Side-chain requirements of a minibinder against FlbT

A binding site that mixes hydrophobic side chains with charged and polar groups asks a binder to cover the former without depriving the latter of hydrogen bonds. The probable flagellum biosynthesis repressor FlbT 2 of Bradyrhizobium diazoefficiens poses this problem to a 74-residue minibinder. All structures and outcomes here come from computed models of the complex and assessments of their interfaces, with nothing measured.

Target sequence: MKISLRAGERIYINGAVLRVDRKVSVELVNDVMFLLEGQIMQASDATTAMRQLYFIVQLMLMNPTDVRDASALYGQHHAALVAVCESREMLDGLVAIDELVGATRYFEALKRIRALFPVEQAILAGVATDIPFEAA

Starting binder sequence: SKKELKEELVEAFKRVIENGKKEEDIEEVADLMAEILGLSDKQKKWSKVFIKNLFLLLDDTDLFEQVEKYFFNQ

Computed backbone of the complex, before any changes:
């Protein structure tokens, strides 16, 4: 797998955070867990319930030898979301995420969570029903 | 008015921090936010999960900024 990094861009790989000082191309010749800078969420960017879930799973990926605290937060947060979820698409997504997390497939779980951000946006905006909103 | 509700939200937020993040105080924050945004019952339930976990993830300085981004800034 080939990865292109821009100058100043960061990659998390196998417990290390690397930043390149120039544009480079890197080939991953075997399977490793990695996150590109665009996939790394800052705590301040966890501005929705699903972004919070992303951030928690990201902590599990970044600290694979000591995941107990993040795993407890994940379990609490995931269960709370399932309990209040009324969107079938979101519920199916949350189930798939839990299967991936339980299998320690954190990178795939992060991809699945990110794909649900538009679904969450629809829940929060009320777009699931065709109801006009008046901006305040 | 929204201005009055925002001021009430700030005071409710301060109570959460001052009282050690009690569930009833967090619930008050979530209720005020839902009222300010005019959320439906379904949206309110989802947003309350976010608010409760927000106090667990972030230090007190970041919490107000995150709440403001989520509910007041598009």
């Amino acid at each position: 797998m080939k990865i292109s990094l821009r100058a100043g861009e960061r990659i998390y790989i196998n417990g290390a955070v690397l930043r390149v000082d120039r544009k480079v191309s890197v080939e991953l010749v075997n399977d490793v867990m990695f996150l590109l800078e665009g996939q790394i969420m800052q705590a301040s960017d966890a501005t929705t319930a699903m972004r919070q879930l992303y951030f928690i799973v990201q902590l599990m990926l970044m600290n694979p030898t000591d995941v107990r605290d993040a795993s407890a937060l994940y379990g609490q947060h995931h269960a709370a979301l399932v309990a209040v979820c009324e969107s079938r698409e979101m519920l199916d997504g949350l189930v798939a995420i839990d299967e991936l997390v339980g299998a320690t497939r954190y990178f795939e779980a992060l991809k699945r969570i990110r794909a649900l951000f538009p679904v969450e946006q629809a829940i929060l905006a009320g777009v699931a029903t065709d109801i006009p909103f008046e901006a305040a | 008015s929204k201005k009055e509700l925002k001021e009430e939200l700030v005071e409710a937020f301060k109570r959460v921090i001052e009282n050690g993040k009690k569930e009833e105080d967090i619930e008050e924050v979530a209720d005020l936010m839902a009222e300010i945004l005019g959320l439906s019952d379904k949206q309110k339930k989802w947003s309350k999960v976010f608010i409760k976990n927000l106090f667990l993830l972030l230090d007190d300085t970041d919490l107000f900024e995150q709440v403001e981004k989520y509910f007041f800034n598009q």

Each variant is compared with the parent sequence, the best binder up to that point. The first, W46A, removes a helix 3 tryptophan that lies among target A49, M50, L81, V84, C85, M90, I123 and L124 and hydrogen bonds to target E120. It comes out far behind in the prediction. The binder can no longer be placed reliably, probably because a methyl group leaves this hydrophobic pocket empty.

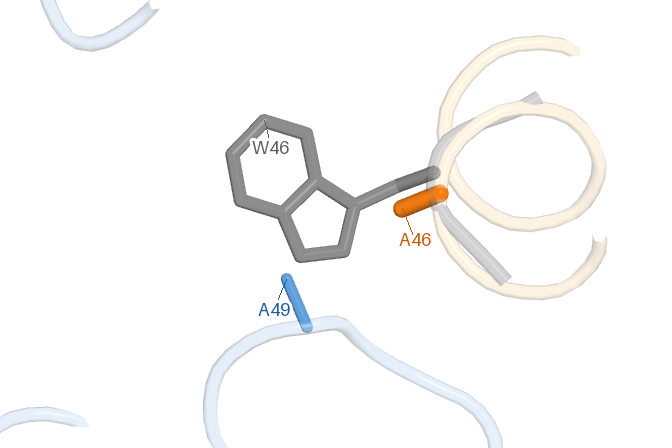
W46A near target A49, with the old side chain gray, the new one orange and target residues blue. Dashes in these pictures mark polar contacts in a single prediction; some don't hold up in repeat predictions, and the text doesn't count them.

N53S shortens a helix 3 asparagine that hydrogen bonds to target Q52 and touches target H77. The predicted effect is positive, and this becomes the parent sequence. Serine hydrogen bonds to H77 instead, suggesting that a small hydroxyl suits this polar spot.

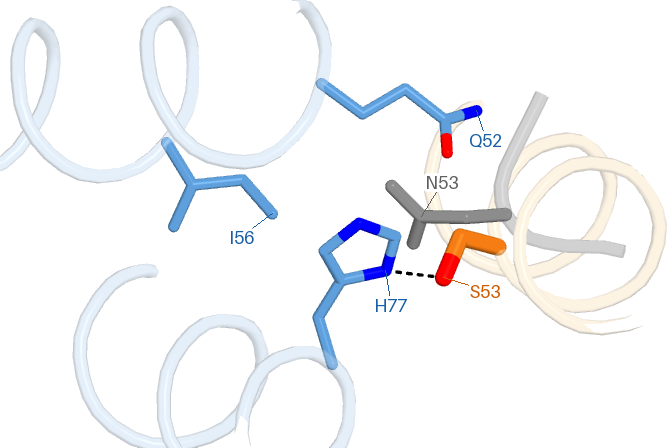
N53S with target Q52, I56 and H77.

K42R/W46Y changes both the pocket tryptophan and a helix 3 lysine resting against target E86. Predicted binding is about the same, and neither substitution is kept. In a shifted pose, arginine forms a salt bridge with E86, while tyrosine retains the bond to target E120 but loses target M50, V84 and M90. Their separate effects cannot be read from this pair.

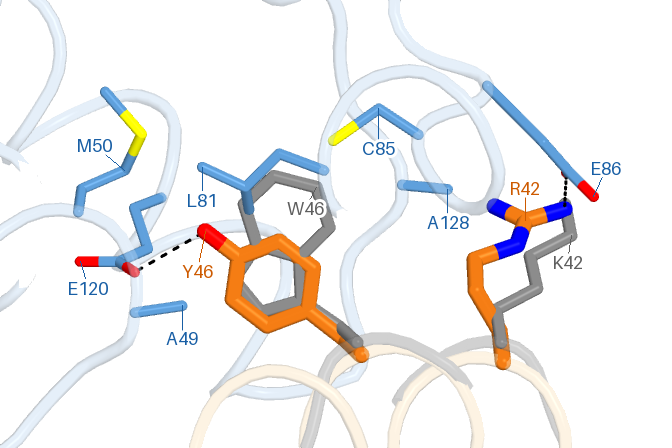
K42R/W46Y with target residues including M50, L81, E86 and E120.

Y70A truncates a helix 4 tyrosine that has no consistent target contact. The prediction is essentially level, so the parent sequence stands. Alanine touches target T47, and the ring was apparently contributing little.

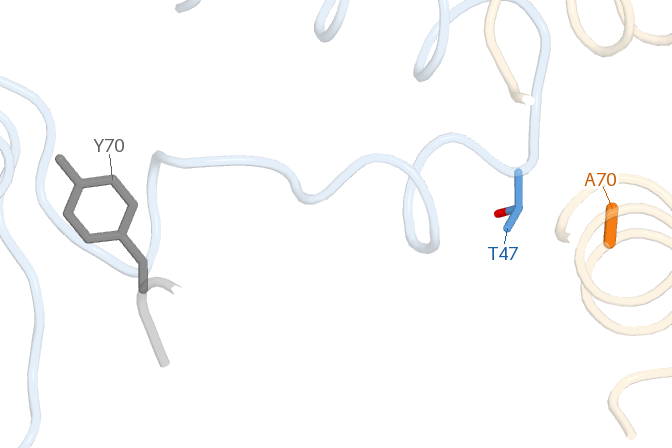
Y70A beside target T47.

F64M replaces a helix 4 phenylalanine that also lacks a regular partner on the target. The variant is a slightly better predicted binder and is carried forward. Methionine makes no lasting contact either, leaving the gain unexplained.

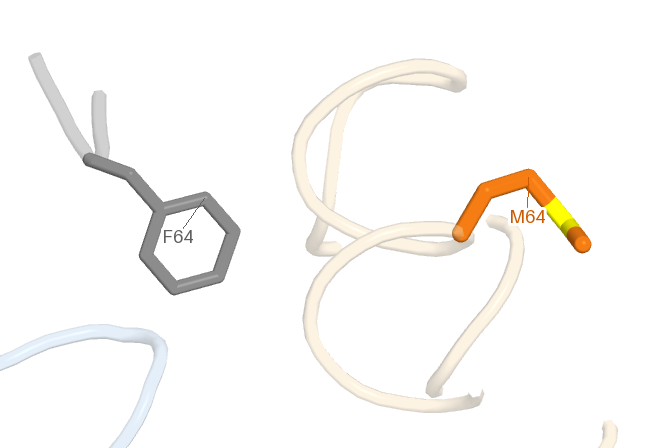
F64M, with no target residue near enough to draw.

S53Y puts an aromatic ring in place of the serine bonded to target H77. The predicted effect is strongly negative. No dependable binding arrangement emerges, plausibly because tyrosine is too bulky for a space that accepts serine or asparagine.

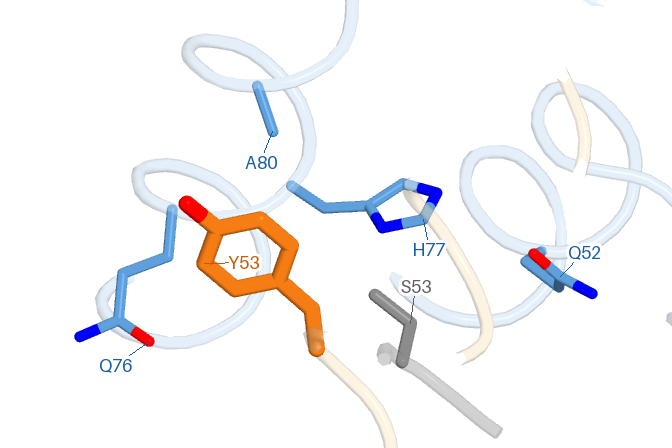
S53Y with target Q52, Q76, H77 and A80.

S53N/Y70K returns that serine to asparagine and replaces binder Y70, which in the current parent sequence touches target F133. The pair comes out slightly ahead in the prediction, and both substitutions are kept. Asparagine regains its bond to target Q52, while lysine lies against target M62 and hydrogen bonds to its backbone. The binder also shifts, bringing its L63 onto target L59 and its M64 onto target A43. Since serine was earlier preferred at position 53, lysine may be the helpful change, but no variant tests it alone.

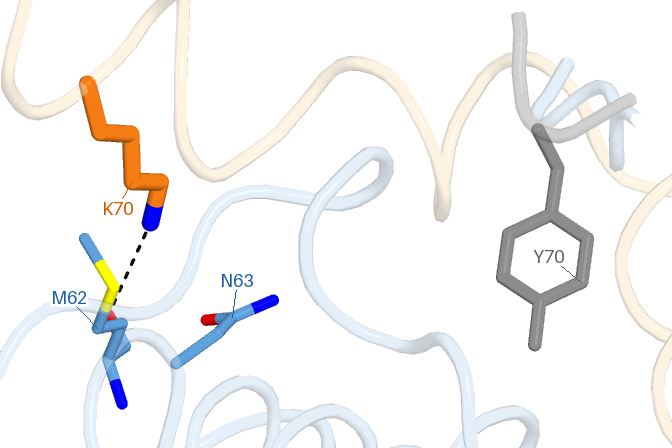
Y70K with target M62 and N63.

L54A trims a helix 3 leucine that only grazes target Q52 and F133. Predicted binding hardly changes, and leucine stays. Alanine still brushes Q52, consistent with a position at the margin of the interface.

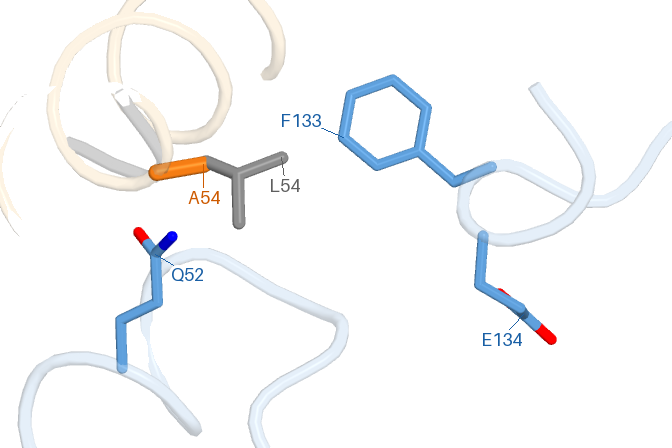
L54A with target Q52, F133 and E134.

W46Y/I51V alters the pocket tryptophan together with a helix 3 isoleucine that makes no persistent target contact. This is probably a poorer predicted binder, and it is set aside. Valine likewise has no regular partner, and tyrosine keeps the bond to target E120 while losing target M50, V84, M90 and I123. Incomplete filling of the pocket is a reasonable explanation, although valine could contribute.

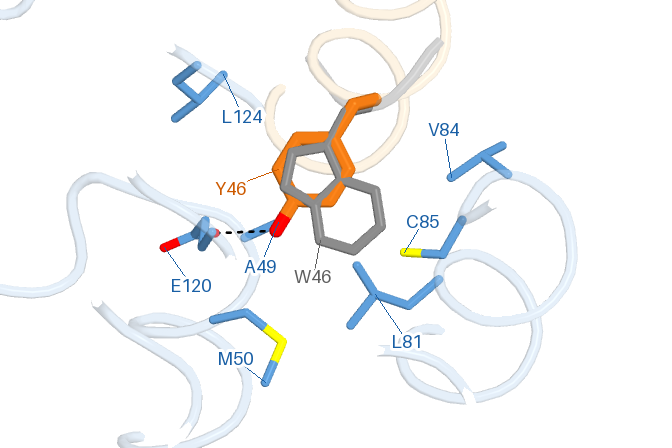
W46Y with target A49, M50, L81, V84, C85, E120 and L124.

V67L enlarges a helix 4 valine that sits against target F55. The variant falls behind in the prediction. Leucine loses that contact, and the binder moves, parting its L56 from target L73 and its L63 from target L59. The longer, differently branched side chain may keep the helix from seating as before.

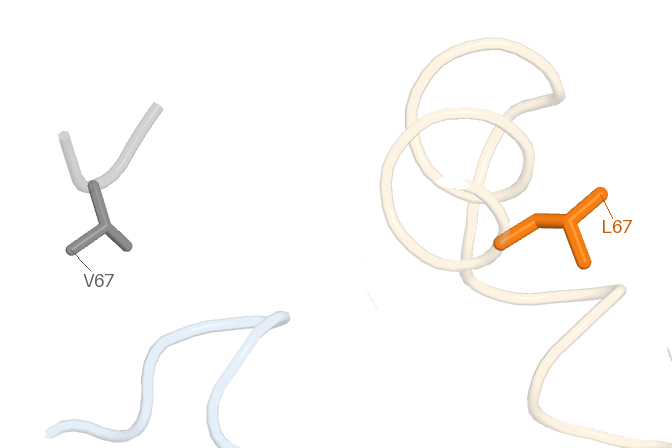
V67L, with no target residue within drawing distance.

W46Y/N53Q combines the pocket substitution with a lengthening of the asparagine bonded to target Q52. The predicted effect is negative. Glutamine touches target Q52, I56 and H77 without making that hydrogen bond, and tyrosine again reaches less of the pocket. Either loss could be responsible.

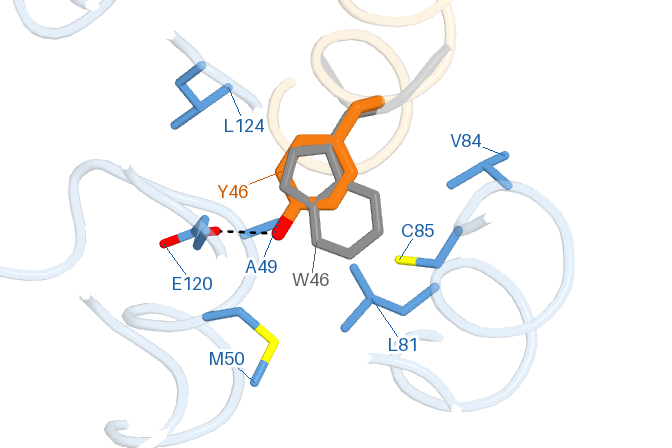
W46Y among target residues including A49, L81, E120 and L124.

F71N replaces a helix 4 phenylalanine that contacts target strand residues R10, I11, Y12 and V17, along with target E37 and I40. The result is a far poorer predicted binder. Asparagine reaches only target Y12 and M62, and contacts elsewhere with target A43, L59 and L73 disappear. A small polar amide presumably cannot replace the broad nonpolar ring as an anchor.

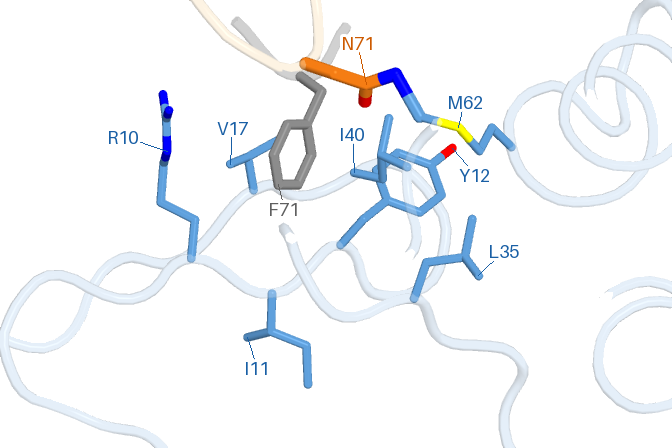
F71N with target residues including R10, I11, Y12, V17 and M62.

K42R, now alone, exchanges the lysine that forms a salt bridge with target E86 in this parent sequence. The predicted effect is roughly neutral, so lysine remains. Arginine touches E86 without the bridge, which suggests that this ion pair adds little.

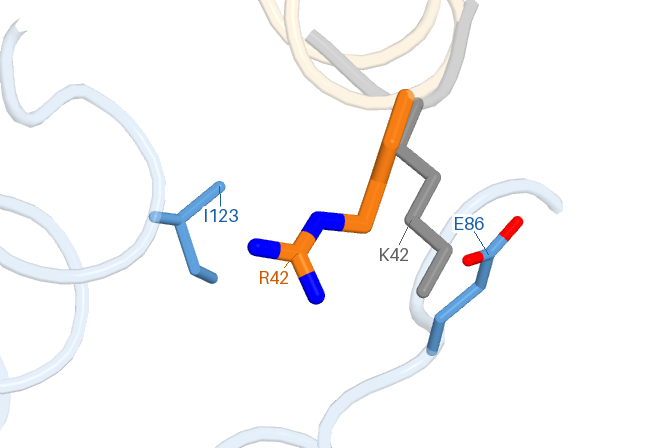
K42R with target E86 and I123.

M64Y changes the methionine that now rests on target A43. In the prediction it comes out behind. Tyrosine still touches A43, so the contacts offer no clear cause, though methionine has now been preferred to two aromatic residues and its flexibility may matter.

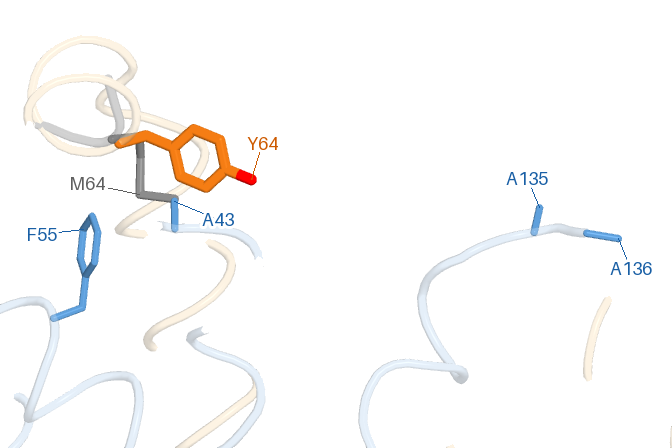
M64Y with target A43, F55, A135 and A136.

F72E places a carboxylate in the loop after helix 4, where phenylalanine lies against target R10, I40 and Q42. The predicted effect is probably negative, and the substitution is not kept. Glutamate finds no stable partner, not even R10, and the pose shifts. The ring's nonpolar surface seems more useful here than a complementary charge.

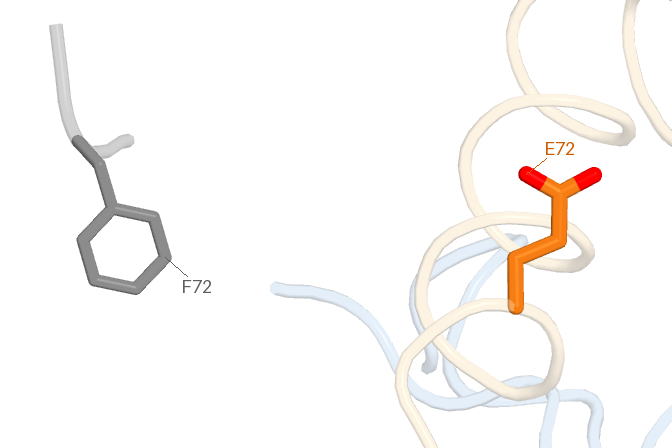
F72E, with no target residue close enough to show.

The best design overall is F64M/Y70K, position 53 having returned to asparagine. It is a far better predicted binder than the starting design, with moderate confidence in its modelled interface.

Final binder sequence: SKKELKEELVEAFKRVIENGKKEEDIEEVADLMAEILGLSDKQKKWSKVFIKNLFLLLDDTDLMEQVEKKFFNQ

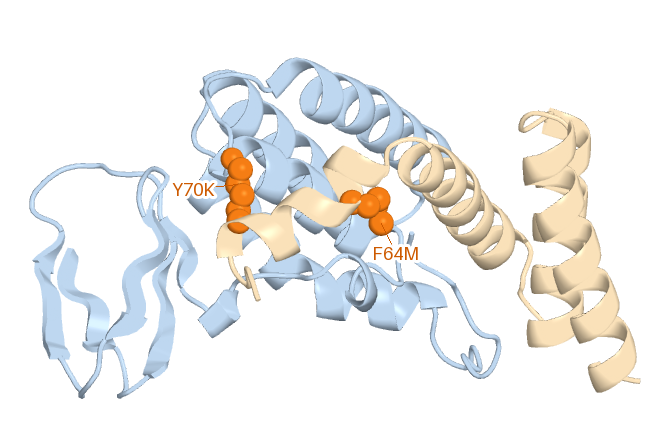
The final complex, with the target pale blue, the binder pale orange and the side chains of F64M/Y70K as orange spheres.

The predictions favor a binder with two aromatic anchors: W46, filling the target's helical pocket while bonding to target E120, and F71, covering the target's strand residues, probably helped by binder F72. Between them, they favor a small hydrogen-bonding residue, serine or asparagine, at binder position 53, methionine over an aromatic ring at 64, and compact valine at 67. Lysine at 70 reaches the target backbone, though its individual benefit is uncertain, and positions 42 and 54 tolerate the changes tried. The predictions weigh most heavily against stripping the ring from either anchor or placing a bulky one at position 53.